Side-chain choices for a minibinder against Imm1

A surface made largely of beta strands poses two chemical problems at once. Its exposed backbone needs hydrogen-bond partners in the right geometry, while its mix of charged, polar and nonpolar side chains needs neighbors of suitable size and character. Here that surface belongs to the immunity protein Imm1 from Gammaproteobacteria, and its partner is a 75-residue minibinder.

The target sequence is: MKRSLSWTVGFGRTCEGGTQRDPSWNDVVAHLEESCRNLGSVTLDIEELAGFELLTLQVVAETGKYALTLGVDDGDDYDVKVFCGDKNRGGIMHIQGDAVAGSAICSNFEIVVEIFKQLFDSGGVSSALMN

The starting binder is: VSDERRSLRIQFRRGDSIYRLQAPLGDDDMTLEVRDEDGRALLQVEAEGTRSTLTALTDSPELRASAEIVIARRR

Predicted complex (target, then binder):
Amino acid sequence: MKRSLSWTVGFGRTCEGGTQRDPSWNDVVAHLEESCRNLGSVTLDIEELAGFELLTLQVVAETGKYALTLGVDDGDDYDVKVFCGDKNRGGIMHIQGDAVAGSAICSNFEIVVEIFKQLFDSGGVSSALMN
Amino acid sequence: VSDERRSLRIQFRRGDSIYRLQAPLGDDDMTLEVRDEDGRALLQVEAEGTRSTLTALTDSPELRASAEIVIARRR
Repeated sequence: MKRSLSWTVGFGRTCEGGTQRDPSWNDVVAHLEESCRNLGSVTLDIEELAGFELLTLQVVAETGKYALTLGVDDGDDYDVKVFCGDKNRGGIMHIQGDAVAGSAICSNFEIVVEIFKQLFDSGGVSSALMN
Repeated sequence: VSDERRSLRIQFRRGDSIYRLQAPLGDDDMTLEVRDEDGRALLQVEAEGTRSTLTALTDSPELRASAEIVIARRR
């Protein structure tokens, strides 16, 4: 399992970012805290050599709202999962210029961290949290 | 409604290693400064419409980089 981490802080004309190969979990948490404080994004890529799978987990954050996507590329198909939020939350929210269904918005940073930890540790995320 | 997501995808090589960064990109232009783990500036990437422009911010001549704007669709 090979891991790659990338992040951005800000959006638009004053945006900074970086990338790191083989991050520690502490590295992932530090960038989640920094990039999700106000405006930013974090992407964790997992490459499974034996299966030729590429997993790409991204959170995009704006003012305490988090949009998560998990892309699964197994060479034949590409599948994208989103956060399983509150089904009763309707409407569209805009996060960094992207329109996201209100039912797919996470508002709890600790849940964002848990999702990243599941992927980091096991190479997967519970279907109760993303599908 | 069809959701299309724009991303700025950057790839660069330092020594024998390949590094990747994917930044969300809305409808607006973006200027992104990419730093290494030490906080040292490496690249500035400007995204405008469907165009991206890279500028090296380091003296290292061996830095090779590319950027592209990728549009992903929900299936």

All structures and outcomes are computed rather than measured, with the effect of each substitution inferred from how a prediction model rates the interface. Each variant is built on and compared with the reference, the best design so far, beginning with the starting binder.

What does Y19V do in the binder's second strand? It gives a poorer predicted binder and is dropped. Y19 lies against target T19 and R21, whereas the valine variant cannot be placed reliably. A short, branched side chain probably cannot cover the surface that the aromatic ring spans.

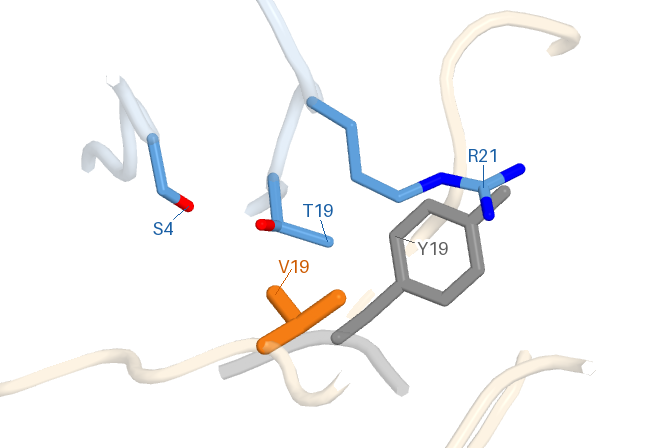
Y19V is shown with the old side chain in gray, the new one in orange and target S4, T19 and R21 in blue. Dashes in these pictures mark polar contacts in a single prediction; the description keeps to bonds found in a majority of the models.

How does F12Y/D29P, in the first strand and a loop, compare? This is a better predicted binder and becomes the reference. F12 rests against target T19, and tyrosine, with its added hydroxyl, hydrogen-bonds to that residue. Proline gives up the salt bridge from D29 to target R13 and only grazes G12 and R13. The new bond or a stiffer loop could account for the gain, but their effects cannot be separated.

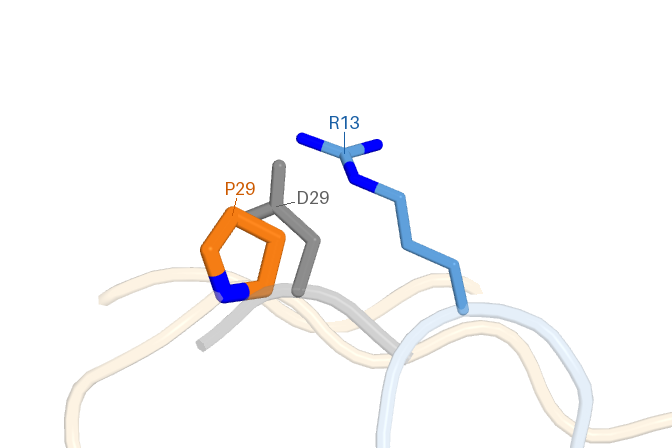
D29P is shown beside target R13.

What follows from L21I/M30F in the second and third strands? Predicted binding is far poorer, so the reference stands. L21 fits against target S6, G17, G18 and T19, and M30 against target F11. The variant has no dependable modelled arrangement. Either branching near the backbone or a rigid ring might spoil the fit.

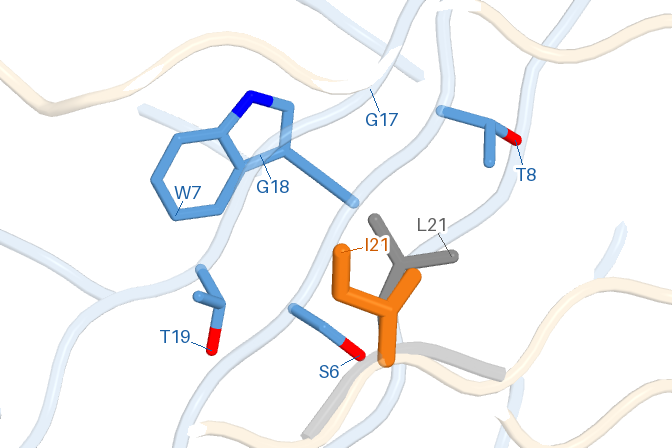
L21I is shown among target S6, W7, T8, G17, G18 and T19.

How does the third strand take M30L/E33D? The result is a better predicted binder, and both substitutions are carried forward. Leucine exchanges methionine's contact with target F11 for packing against G12 and C15, which may suit its compact shape. Aspartate keeps the backbone bonds to target C15 and G17 without holding a negative charge close to E16. Binder R9 also gains a salt bridge to target D73. This pair alone does not show which substitution matters.

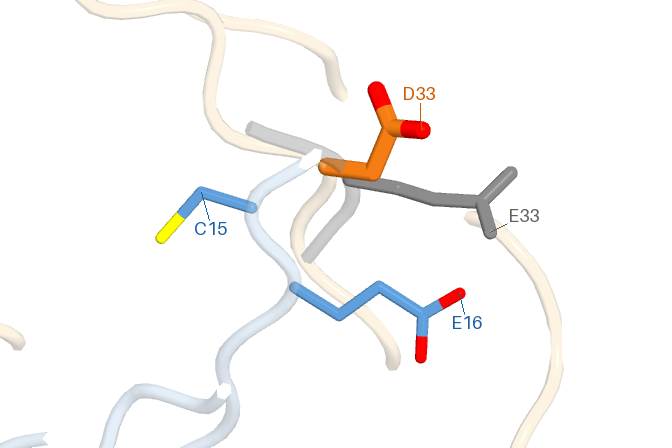
E33D is shown with target C15 and E16.

What happens with L21F/D33P? It makes a far poorer predicted binder and is set aside. Phenylalanine adds target T8 and T19 to leucine's contacts, but position 33 loses its backbone bond to target C15 and keeps only the one to G17. Proline has no amide hydrogen to donate, so disrupted strand pairing is a plausible cause, although the larger ring may contribute.

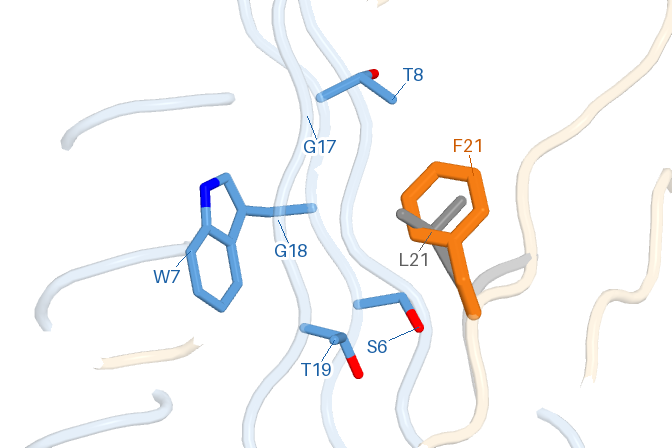
L21F is shown against target S6, W7, T8, G17, G18 and T19.

Where does S17E/R35Q, in the second and third strands, rank? It is a poorer predicted binder than the reference, which stays. Serine simply touches target R21, while glutamate adds a salt bridge to it. Glutamine keeps the backbone bond to target G17 but loses arginine's salt bridge to E16, and binder R9 loses its bridge to target D73. Making the binder more negative may be unhelpful beside so many acidic groups.

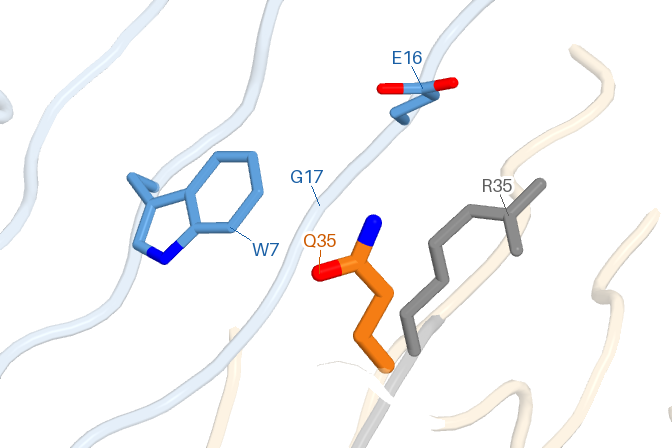
R35Q is shown near target W7, E16 and G17.

What is the effect of L21I/A72W, in the second and sixth strands? The predicted binder is poorer, and neither substitution is kept. Isoleucine trades contact with target G17 for T19. Alanine sits against target Y78 and V80, and tryptophan reaches T56 and T69 as well. The wider contact may come with a less comfortable fit, though either substitution could be responsible.

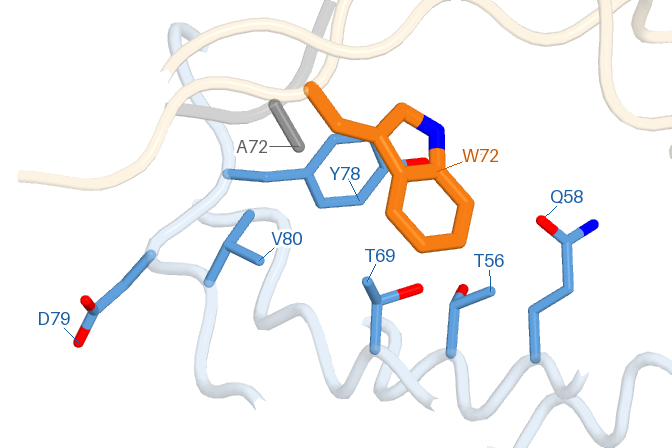
A72W is shown with target T56, Q58, T69, Y78, D79 and V80.

What does D33E do on its own? Predicted binding is about the same, and the reference keeps D33. Both residues make the backbone bonds to target C15 and G17, and glutamate's renewed closeness to target E16 carries no evident cost. This suggests that M30L supplies the earlier gain from M30L/E33D.

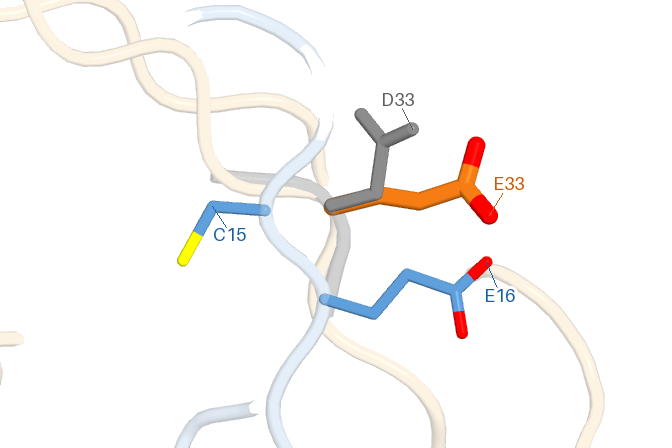
D33E is shown beside target C15 and E16.

How does Q22M fare in the second strand? It yields a better predicted binder, which becomes the reference. Both side chains lie against target T43, but hydrogen bonding involving the backbone shifts from target S6 and T43 to Q58. Binder R9 also gains bonds to the backbone of target G75 and D76. Flexible, nonpolar methionine may settle here more easily than an amide that needs polar partners.

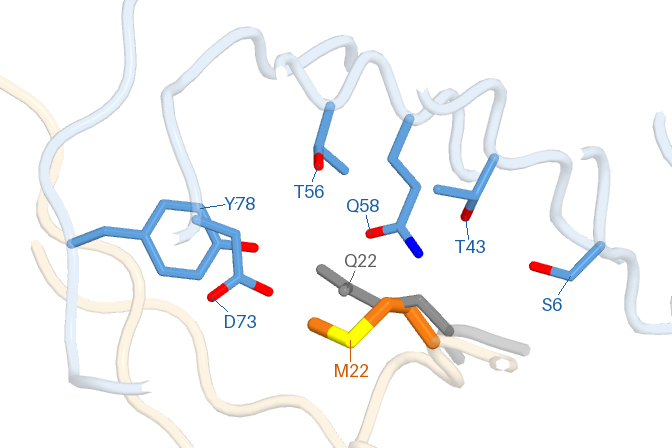
Q22M is shown among target S6, T43, T56, Q58, D73 and Y78.

What comes of D33A/I71T, in the third and sixth strands? A far poorer predicted binder results, and the reference holds. Alanine preserves the backbone bonds at position 33. I71, however, rests on target D77 and hydrogen-bonds with D77 and Y78, whereas threonine makes no lasting contact. Binder R9 also lets go of target G75 and D76. These losses suggest a loosened sixth strand, without excluding a cost from D33A.

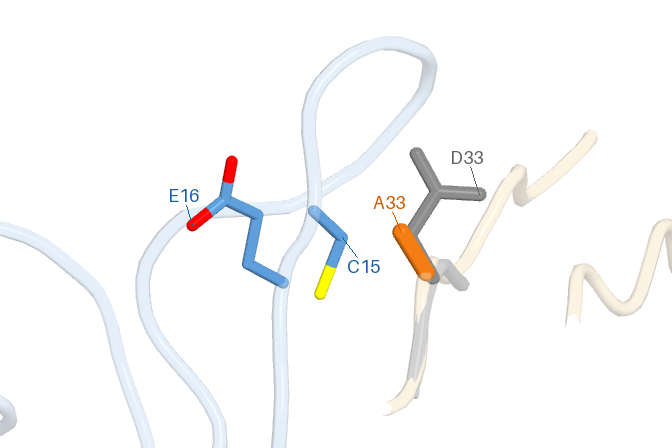
D33A is shown with target C15 and E16.

How does the sixth strand respond to R74W? The variant is a far poorer predicted binder and is discarded. R74 lies against target V82 and forms a salt bridge with D98, but with tryptophan the model finds no convincing complex. The ring offers nonpolar surface, yet presumably cannot replace arginine's charge and flexible reach.

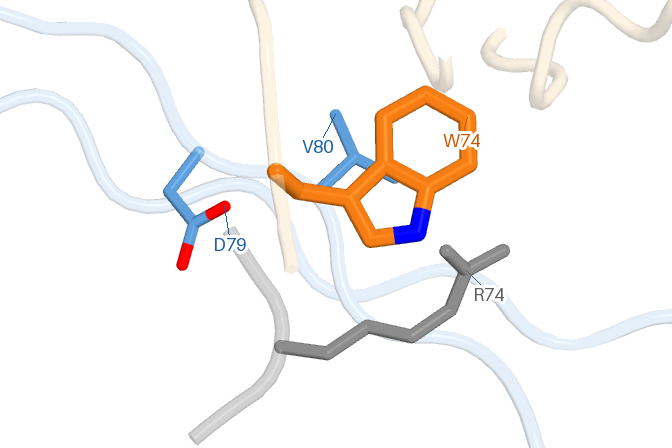
R74W is shown near target D79 and V80, with the old binder laid onto the new pose.

What does T31M change in the third strand? It makes the predicted binder poorer, so threonine stays. Both residues pair with the backbone of target G12 and C15 and touch R13, so the local contacts do not explain the result. Farther away, binder E37 loses a bond to the backbone of target R21. Threonine's preference for strands may play a part.

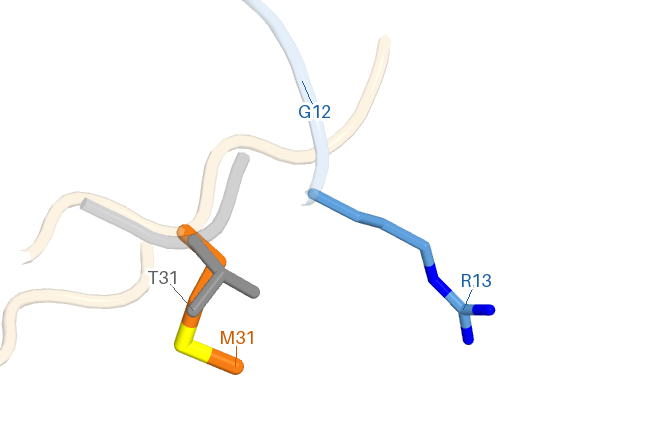
T31M is shown beside target G12 and R13.

Where does M22Y stand against the reference? It is a poorer predicted binder, and methionine is retained. Tyrosine keeps the contact with target T43, extends to T56 and hydrogen-bonds to D73. Meanwhile, binder R20 loses its salt bridge to target D45 and its bond to T56. The ring seems to gain its contacts at a neighbor's expense.

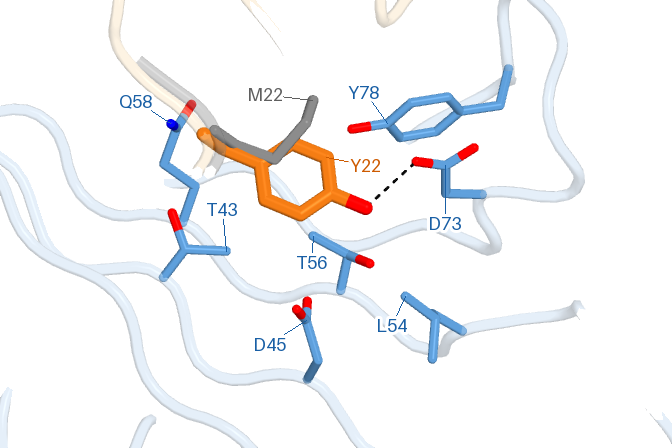
M22Y is shown among target T43, D45, L54, T56, Q58, D73 and Y78.

What results from R5V/I71T, in the first and sixth strands? Predicted binding is far poorer, and the pair is dropped. R5 hydrogen-bonds to target Q58 and T69 and touches D98, while valine keeps only packing against T69. T71 again fails to hold target D77 and Y78, and binder R9 loses its bridge to target D73. The repeated pattern casts suspicion on I71T, although it is not tested alone.

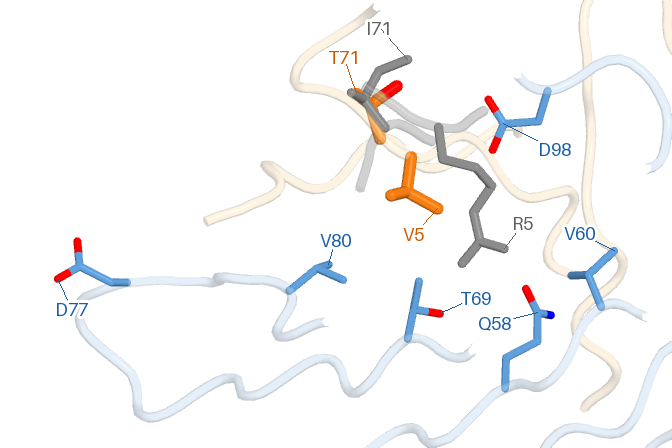
R5V/I71T is shown with target Q58, V60, T69, D77, V80 and D98.

How does P24Y behave in the second strand? This variant is a far poorer predicted binder and is not kept. Proline nestles against target S41 and V60, and replacing it leaves the binder's placement uncertain. Tyrosine may be too large for the space, or proline's constraint on the backbone may be needed.

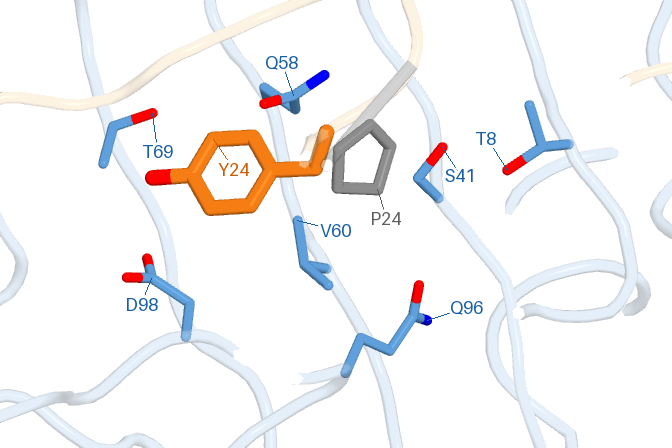
P24Y is shown with nearby target residues, including S41, Q58 and V60.

What does L30Y/A72W do? It produces a far poorer predicted binder, leaving the reference unchanged. Tyrosine adds target F11 to leucine's contacts with G12 and C15. Tryptophan extends beyond target Y78 and V80 to T56, Q58, T69 and G71, while binder R9 loses its bonds to target G75 and D76. One or both rings may push the surrounding interface out of position.

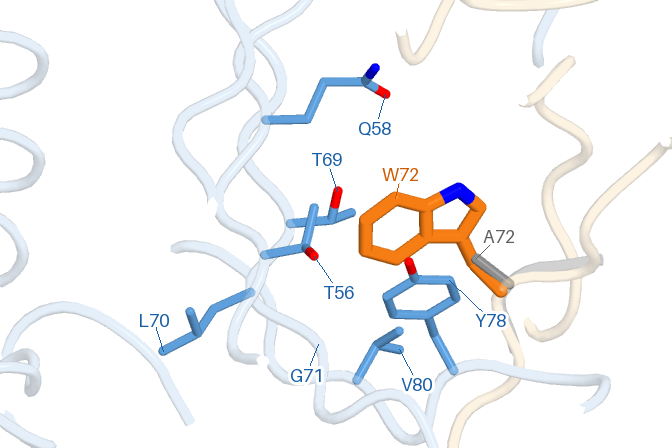
A72W is shown among target T56, Q58, T69, L70, G71, Y78 and V80.

The best design overall carries F12Y/Q22M/D29P/M30L/E33D. It is a far better predicted binder than the start, and its interface is modelled with confidence.

Its sequence is: VSDERRSLRIQYRRGDSIYRLMAPLGDDPLTLDVRDEDGRALLQVEAEGTRSTLTALTDSPELRASAEIVIARRR

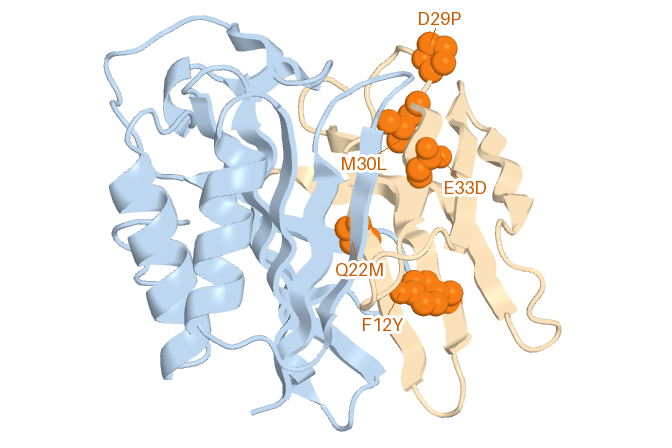
The whole final complex is shown with the target in pale blue, the binder in pale orange and the side chains that differ from the start as orange spheres.

The predictions favor a binder that pairs with the target's backbone in two places: binder positions 31, 33 and 35 along target G12, C15 and G17, and binder positions 71 and 73 along target Y78 and V80. In these binder strands, threonine is preferred at 31, either acidic residue serves at 33, and isoleucine appears to suit 71. Binder arginines supply much of the polar contact, with R5 reaching target Q58 and T69, and R9, R20, R73 and R74 meeting the target's aspartates.

For packing, the predictions favor an aromatic ring at binder position 19, methionine at 22, proline at 24 and leucine at 30. Binder Y12, L21, P29 and A72 are supported only by paired substitutions. The changes to avoid are aromatic rings at 22, 24 and 74 and, less certainly, bulky rings at 21, 30 and 72, proline at 33 and threonine at 71. A side chain that touches more of this target does not necessarily improve predicted binding, especially when existing hydrogen bonds and salt bridges are lost around it.